The starting design was a 125-residue nanobody that sat against helices and loops of its target, YahA. Residues are numbered sequentially along each chain, not by an antibody scheme.

Target sequence: MIAKTILEQMGGHRFAAMTGSKNFIDLGIGLQMSLARNMTSANRLKVILDEVTDTYTMCFYRQSVTKNFGIKVKEIAKFEGVYFDMLQSIFTQVTGLYTRF

Starting nanobody: EVQLLESGGGEVQPGGSLRLSCAASGFILNFYRSSWYRQAPGKQREWVSTIGISGKTYYAESVKGRFTISRDNAKNTLYLQMSSLRAEDTAVYYCAKPSRGSSGPPGDEEEYAYWGQGTLVTVKP

Modelled complex:
């Protein structure tokens, strides 16, 4: 439910096509995606709704597999208190990938 | 252009029910927090209910258990289902939208930049 709204707020199908983002996962109160190659090492983005303020937290991170097959997560960038109309511009600021023409 | 148009008000007996509608245009309703307020003659406008982006709902103590806020995203319309109506519920009811996103607890009237013209609900004595 909210994951679909977040994707629509980010530009829906055009966002996915323009940025190469994929593997959209519903987190219940948020959306997770895999990122294409970009100007950072981030390969994932989580967008989580803060229901008290109706603003978002965006967390760009790298998820990788360790030598012993564990999971390693490194935060690359994090933005709190984000209004929905800033989701696309922050995405481009961090990744260098354009969300629209 | 942002517009909010309330409807569904009218006269009703104590204990009766009404459903108010707020048709929204110029924006996508479920991208924002939305609220109902009411104003009785000679009184300050008071918060009634809020629905957040996730669909989480909040109610003023005076209406809990009697009123239900909802929305229909396909129709871009906010609703207030009122039941067990009392004389003190007599007021003009307004729907409201913040200018951008939200930034605080439900019921903070200062967040709301856009208001409808209102619909009158009269509960007969």

All structures and outcomes came from comparing computer predictions of the interface, not from measurement.

In CDR1, F31 lay against target T5, E8, Q9 and F84, Y32 also met F84, and N30 and R33 made polar contacts. CDR2 covered target I2, E51 and D54 through I53, S54 and K56. From CDR3, R100 reached target Y83 and D85. This design served as the initial lead.

The first design was F31T+R100Y+G101R+S103D. Besides the F31 and R100 contacts, G101 and S103 had grazed target Y83, and S103 also T53. With these replacements applied, predicted binding weakened sharply. No reliable pose emerged, and no single replacement could be blamed.

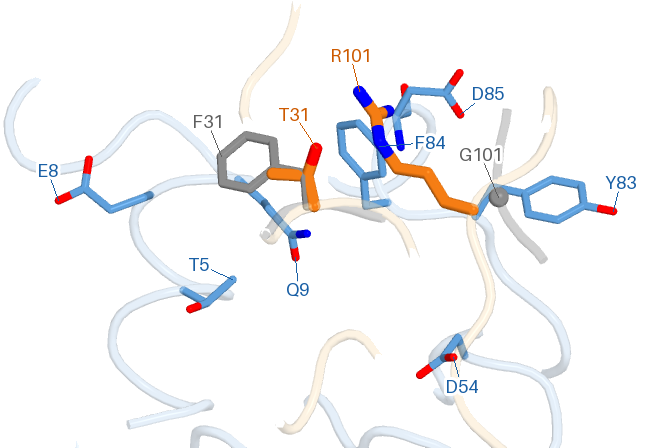
F31T and G101R laid onto the earlier pose near target E8, Y83 and F84, with old side chains gray, new ones orange and target residues blue. These views use one predicted model apiece and draw its polar contacts as dashes; the discussion ignores those that don't recur across predictions.

In F31W+I53F+Y58A+R100E, F31 and R100 changed alongside I53, which had rested on target I2 and D54, and Y58, which had skimmed target E51. The modelled effect was severely detrimental. The pose was uncertain, though repulsion between E100 and target D85 may have contributed.

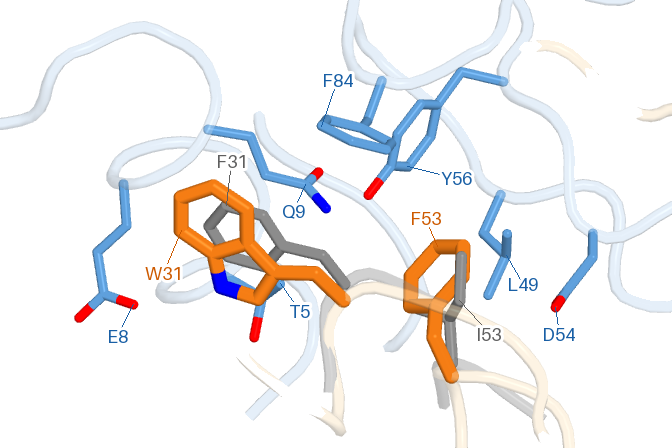
I53F and F31W near target Q9, L49, D54 and F84.

R33Y replaced an arginine that had formed a salt bridge with target D54 and a hydrogen bond to the target's V52 backbone. The prediction placed it far below the current lead. Tyrosine leaned on D54 but made neither bond, suggesting that this acidic loop needed a positive partner.

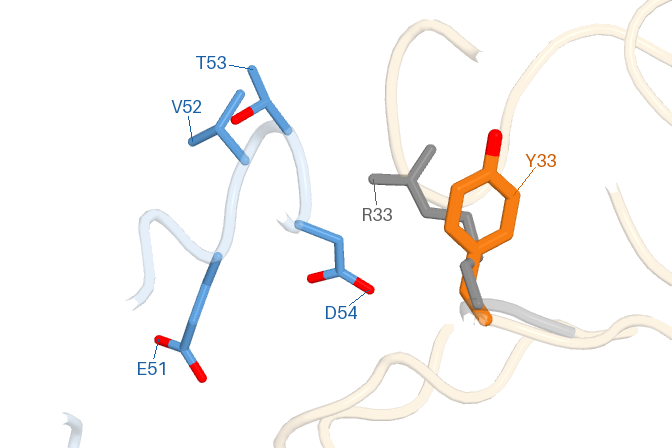
R33Y beside target V52 and D54.

S102G removed a CDR3 side chain that had brushed target T53, D54, T55 and Y83. Swapped into the current lead, it boosted predicted binding and was carried forward. G102 made a backbone-to-backbone hydrogen bond with target T53, binder P105 settled on target V52, and the F31 backbone bonded to target Q9. Glycine's small size and flexibility probably let the loop fit closer.

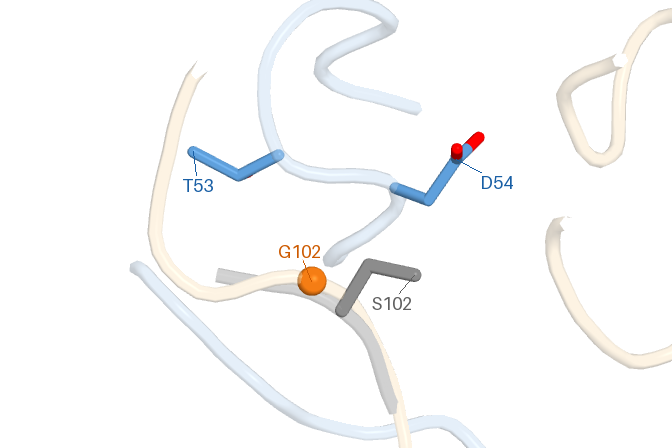
S102G beside target T53 and D54.

I53Y enlarged the residue that had touched target I2 and bonded through its backbone to target D54. With tyrosine there, binding was expected to weaken greatly. The ring reached target L49, Y56 and F84 and the D54 bond remained, but I2 contact went and CDR3 shifted. The extra bulk may have disturbed the overall fit despite its new contacts.

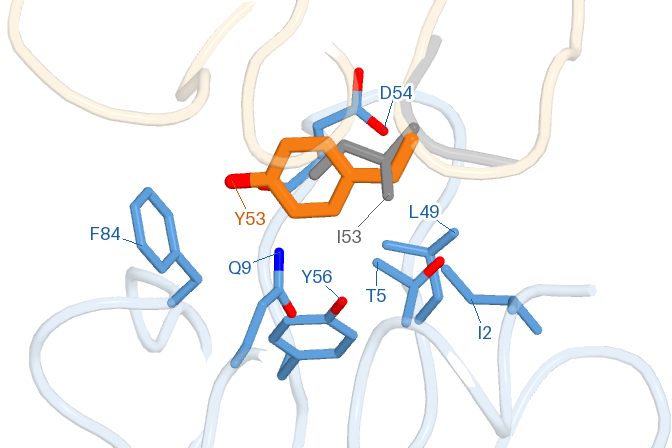
I53Y among target I2, L49, D54, Y56 and F84.

S54P replaced a serine hydrogen-bonded to target E51. Its computed effect was strongly unfavorable. Proline touched target L49 and E51 without that bond, and contacts with target I2, T5 and Q9 loosened elsewhere. The missing hydroxyl and a stiffer CDR2 were both plausible causes.

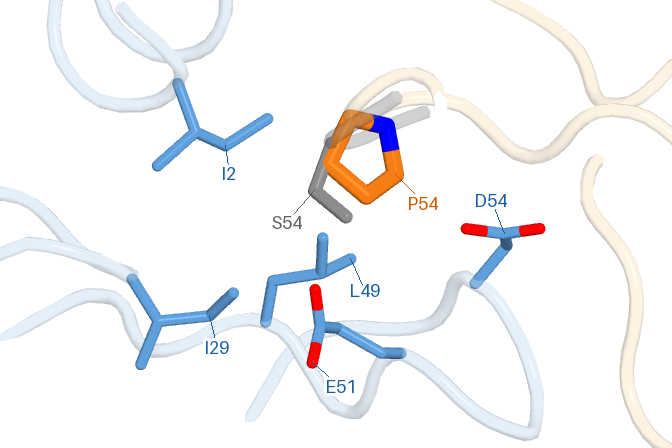
S54P near target I2, L49 and E51.

G101D added an acid where glycine had lightly touched target T53, D54 and Y83. Modelling put it below the current lead. Aspartate lay against Y83, but the contacts gained with S102G disappeared. A negative charge near target D54, or reduced loop freedom, could explain the decline.

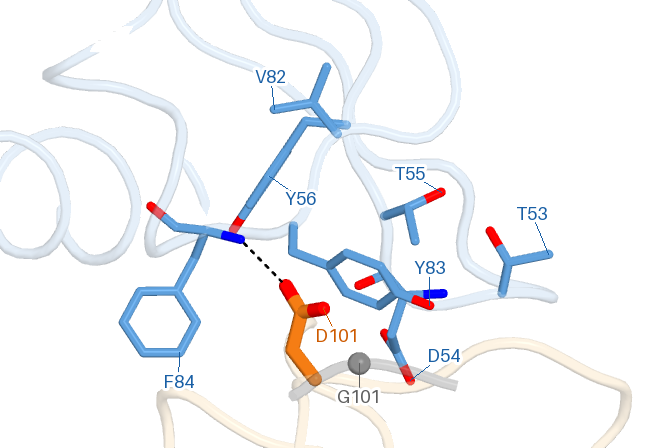
G101D near target T53, D54 and Y83.

R33M+I53R+G102Y+S103E altered residues lining the target's V52–D54 stretch: R33 and I53 had held D54, while G102 had bonded to T53 and S103 had grazed it. Introduced together, they badly impaired predicted binding. The nanobody could not be placed with confidence, although losing the R33 salt bridge was a likely contributor.

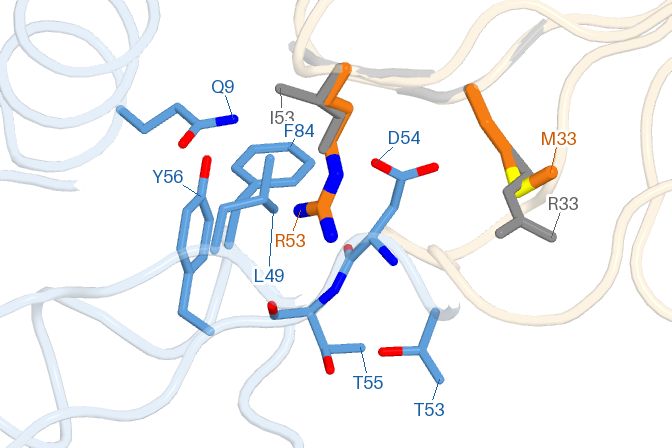
I53R and R33M laid onto the earlier pose near target L49, T53, D54 and Y56.

F31R exchanged the ring lying across target T5, E8, Q9 and F84 for a charged chain. When it was applied, modelled binding weakened. Arginine kept T5 and formed a salt bridge with E8 but left Q9 and F84. An exposed charge pair apparently could not make up for aromatic packing.

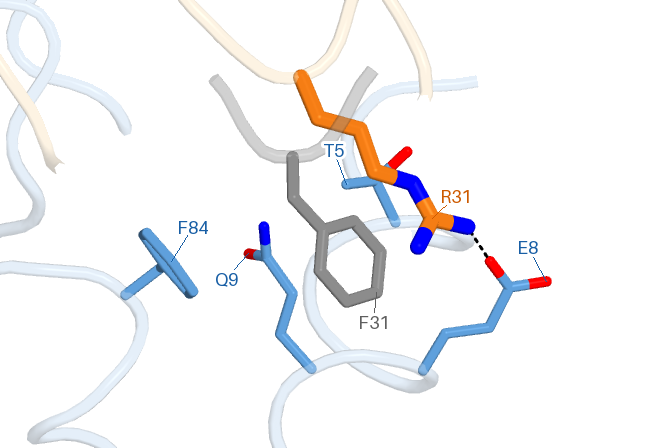
F31R among target T5, E8, Q9 and F84.

In R100V+G102I, the arginine had lain on target Y83 and paired with D85, and the glycine had bonded to target T53. The predicted effect was heavily detrimental. Both new residues made only glancing contact, and binder P105 left target V52. Lost charge pairing, a crowded loop, or both may have been responsible.

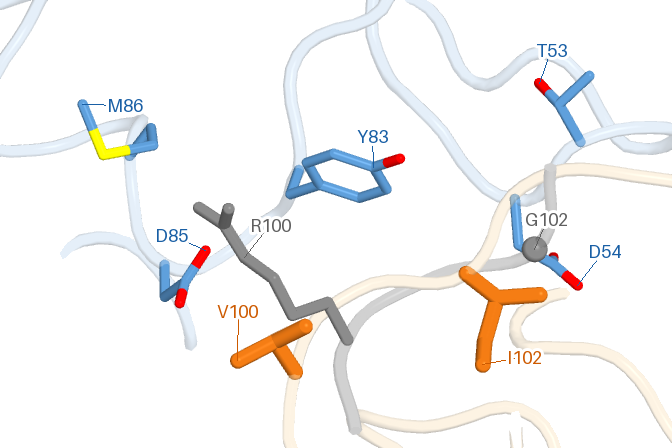
G102I and R100V near target T53, Y83 and D85.

Y58F removed the hydroxyl from a tyrosine that, in the current lead, bonded to the target's E51 backbone. It was computed to be about level with that lead and was not kept. Phenylalanine only skimmed E51, and CDR3 lost its bond to target T53 and its packing on V52, so these contacts seemed dispensable here.

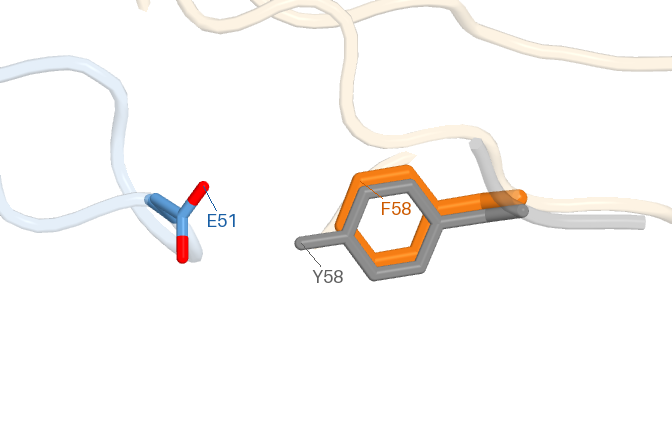
Y58F beside target E51.

F31W+Y58R changed both the ring on target T5, E8, Q9 and F84 and the tyrosine bonded to target E51. The pair improved predicted binding, and this design became the current lead. W31 covered E8, Q9 and F84, while R58 kept the E51 backbone bond. In CDR3, S103 took over the bond to target T53, and G102 bonded to target Y83. The broader ring may have helped, but neither replacement was tested alone.

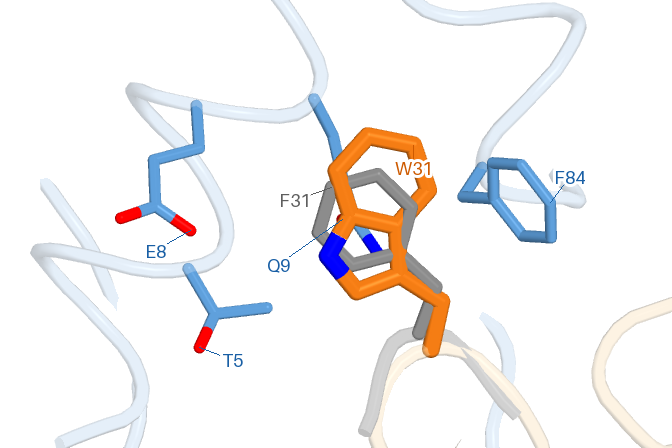
F31W against target T5, E8, Q9 and F84.

E110V changed a CDR3 residue with no lasting target contact. With it applied, binding was expected to stay about the same, and the lead stood. Valine made no stable contact either, consistent with a position outside the interface.

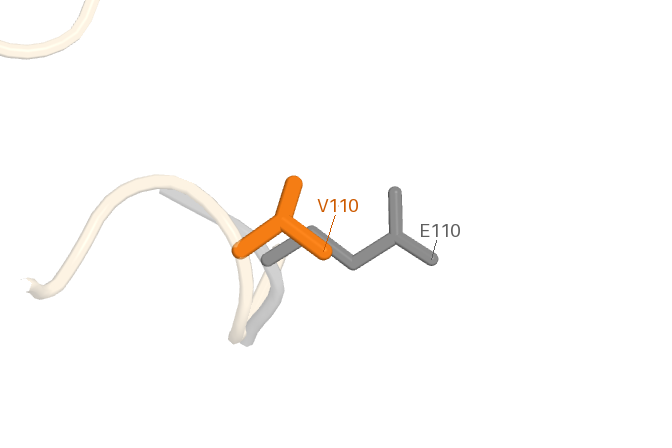
E110V, with no target residue close enough to draw.

W31G+Y32V removed two rings that had met target F84, with W31 also covering E8 and Q9. The effect on computed binding was very damaging. V32 still touched F84, but G31 offered only a backbone bond to Q9. The loss of aromatic surface was the likely cause.

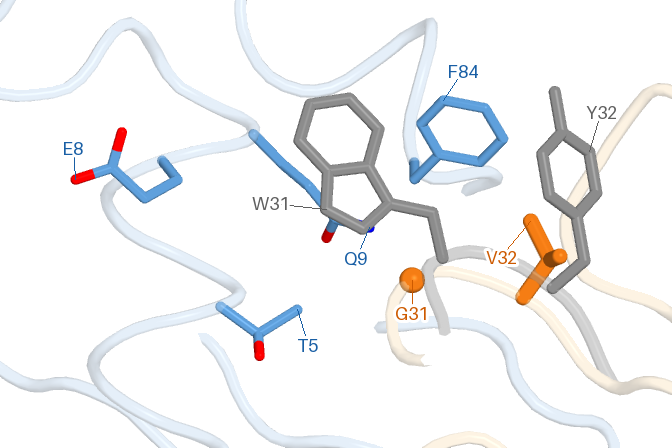
W31G and Y32V near target E8, Q9 and F84.

In N30Q+S54K+G102S+S103V, N30 had grazed target T5, while S54, G102 and S103 had hydrogen-bonded to target E51, Y83 and T53, respectively. The prediction ranked it far beneath the current lead. Q30 bonded to T5, K54 lay against target I29, L49 and E51, and V103 met Y83. The earlier hydrogen bonds were gone, perhaps because larger side chains fitted these close-lying loops poorly.

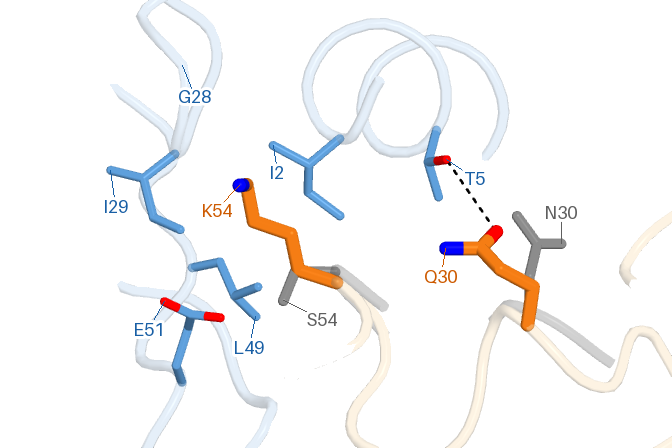
S54K and N30Q near target T5, I29, L49 and E51.

In L29F+N30D+R58Y+Y112P, binder L29 and Y112 had made no lasting contact, N30 had brushed target T5, and R58 had bonded to the target's E51 backbone. Swapped in together, they strengthened predicted binding and were kept. Y58 preserved that bond, while F29, D30 and P112 stayed clear of the target. Binder I53 regained target I2, and P105 and P106 settled on target V52. The replaced residues' own contacts did not explain the gain, which may have come from altered loop shape.

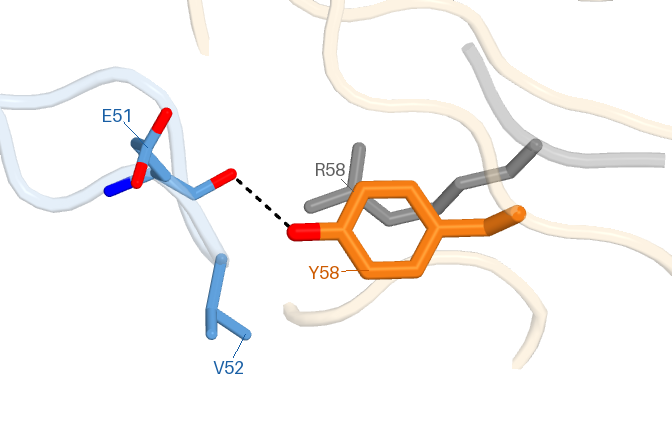
R58Y beside target E51 and V52.

That design was the best overall, predicted to bind far better than the start and with a confidently modelled interface. It carried L29F+N30D+F31W+S102G+Y112P, with position 58 back at tyrosine.

Final nanobody: EVQLLESGGGEVQPGGSLRLSCAASGFIFDWYRSSWYRQAPGKQREWVSTIGISGKTYYAESVKGRFTISRDNAKNTLYLQMSSLRAEDTAVYYCAKPSRGGSGPPGDEEEPAYWGQGTLVTVKP

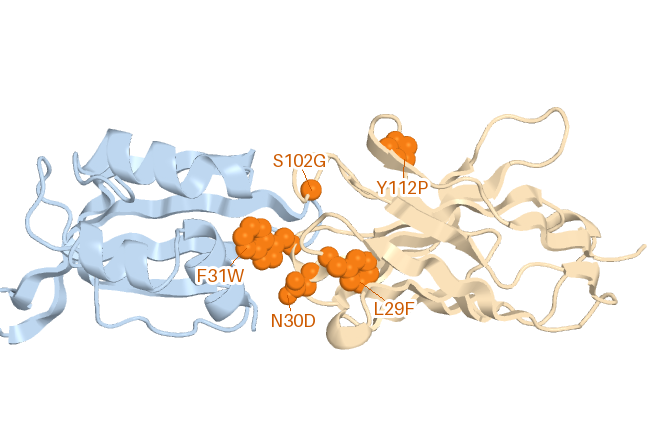
The final complex, with the target pale blue, the binder pale orange and side chains that differ from the start as orange spheres.

The predictions favored a binder with aromatic residues at 31 and 32, covering target F84 and the nearby E8 and Q9, and arginines at 33 and 100, paired with target D54 and D85. In CDR2 they favored a moderately sized hydrophobic residue at 53 and a small hydrogen-bonding one at 54, which joined K56 against target E51. In CDR3, glycines at 101 and 102 appeared to let S103 and the prolines at 105 and 106 approach target T53 and V52. Binder positions 58 and 110 were more tolerant. Single replacements argued against tyrosine at 33 or 53, proline at 54, aspartate at 101 and arginine at 31, even where they added contacts. The case for keeping Y32, R100 and S103 was less direct, since these were only replaced in combination.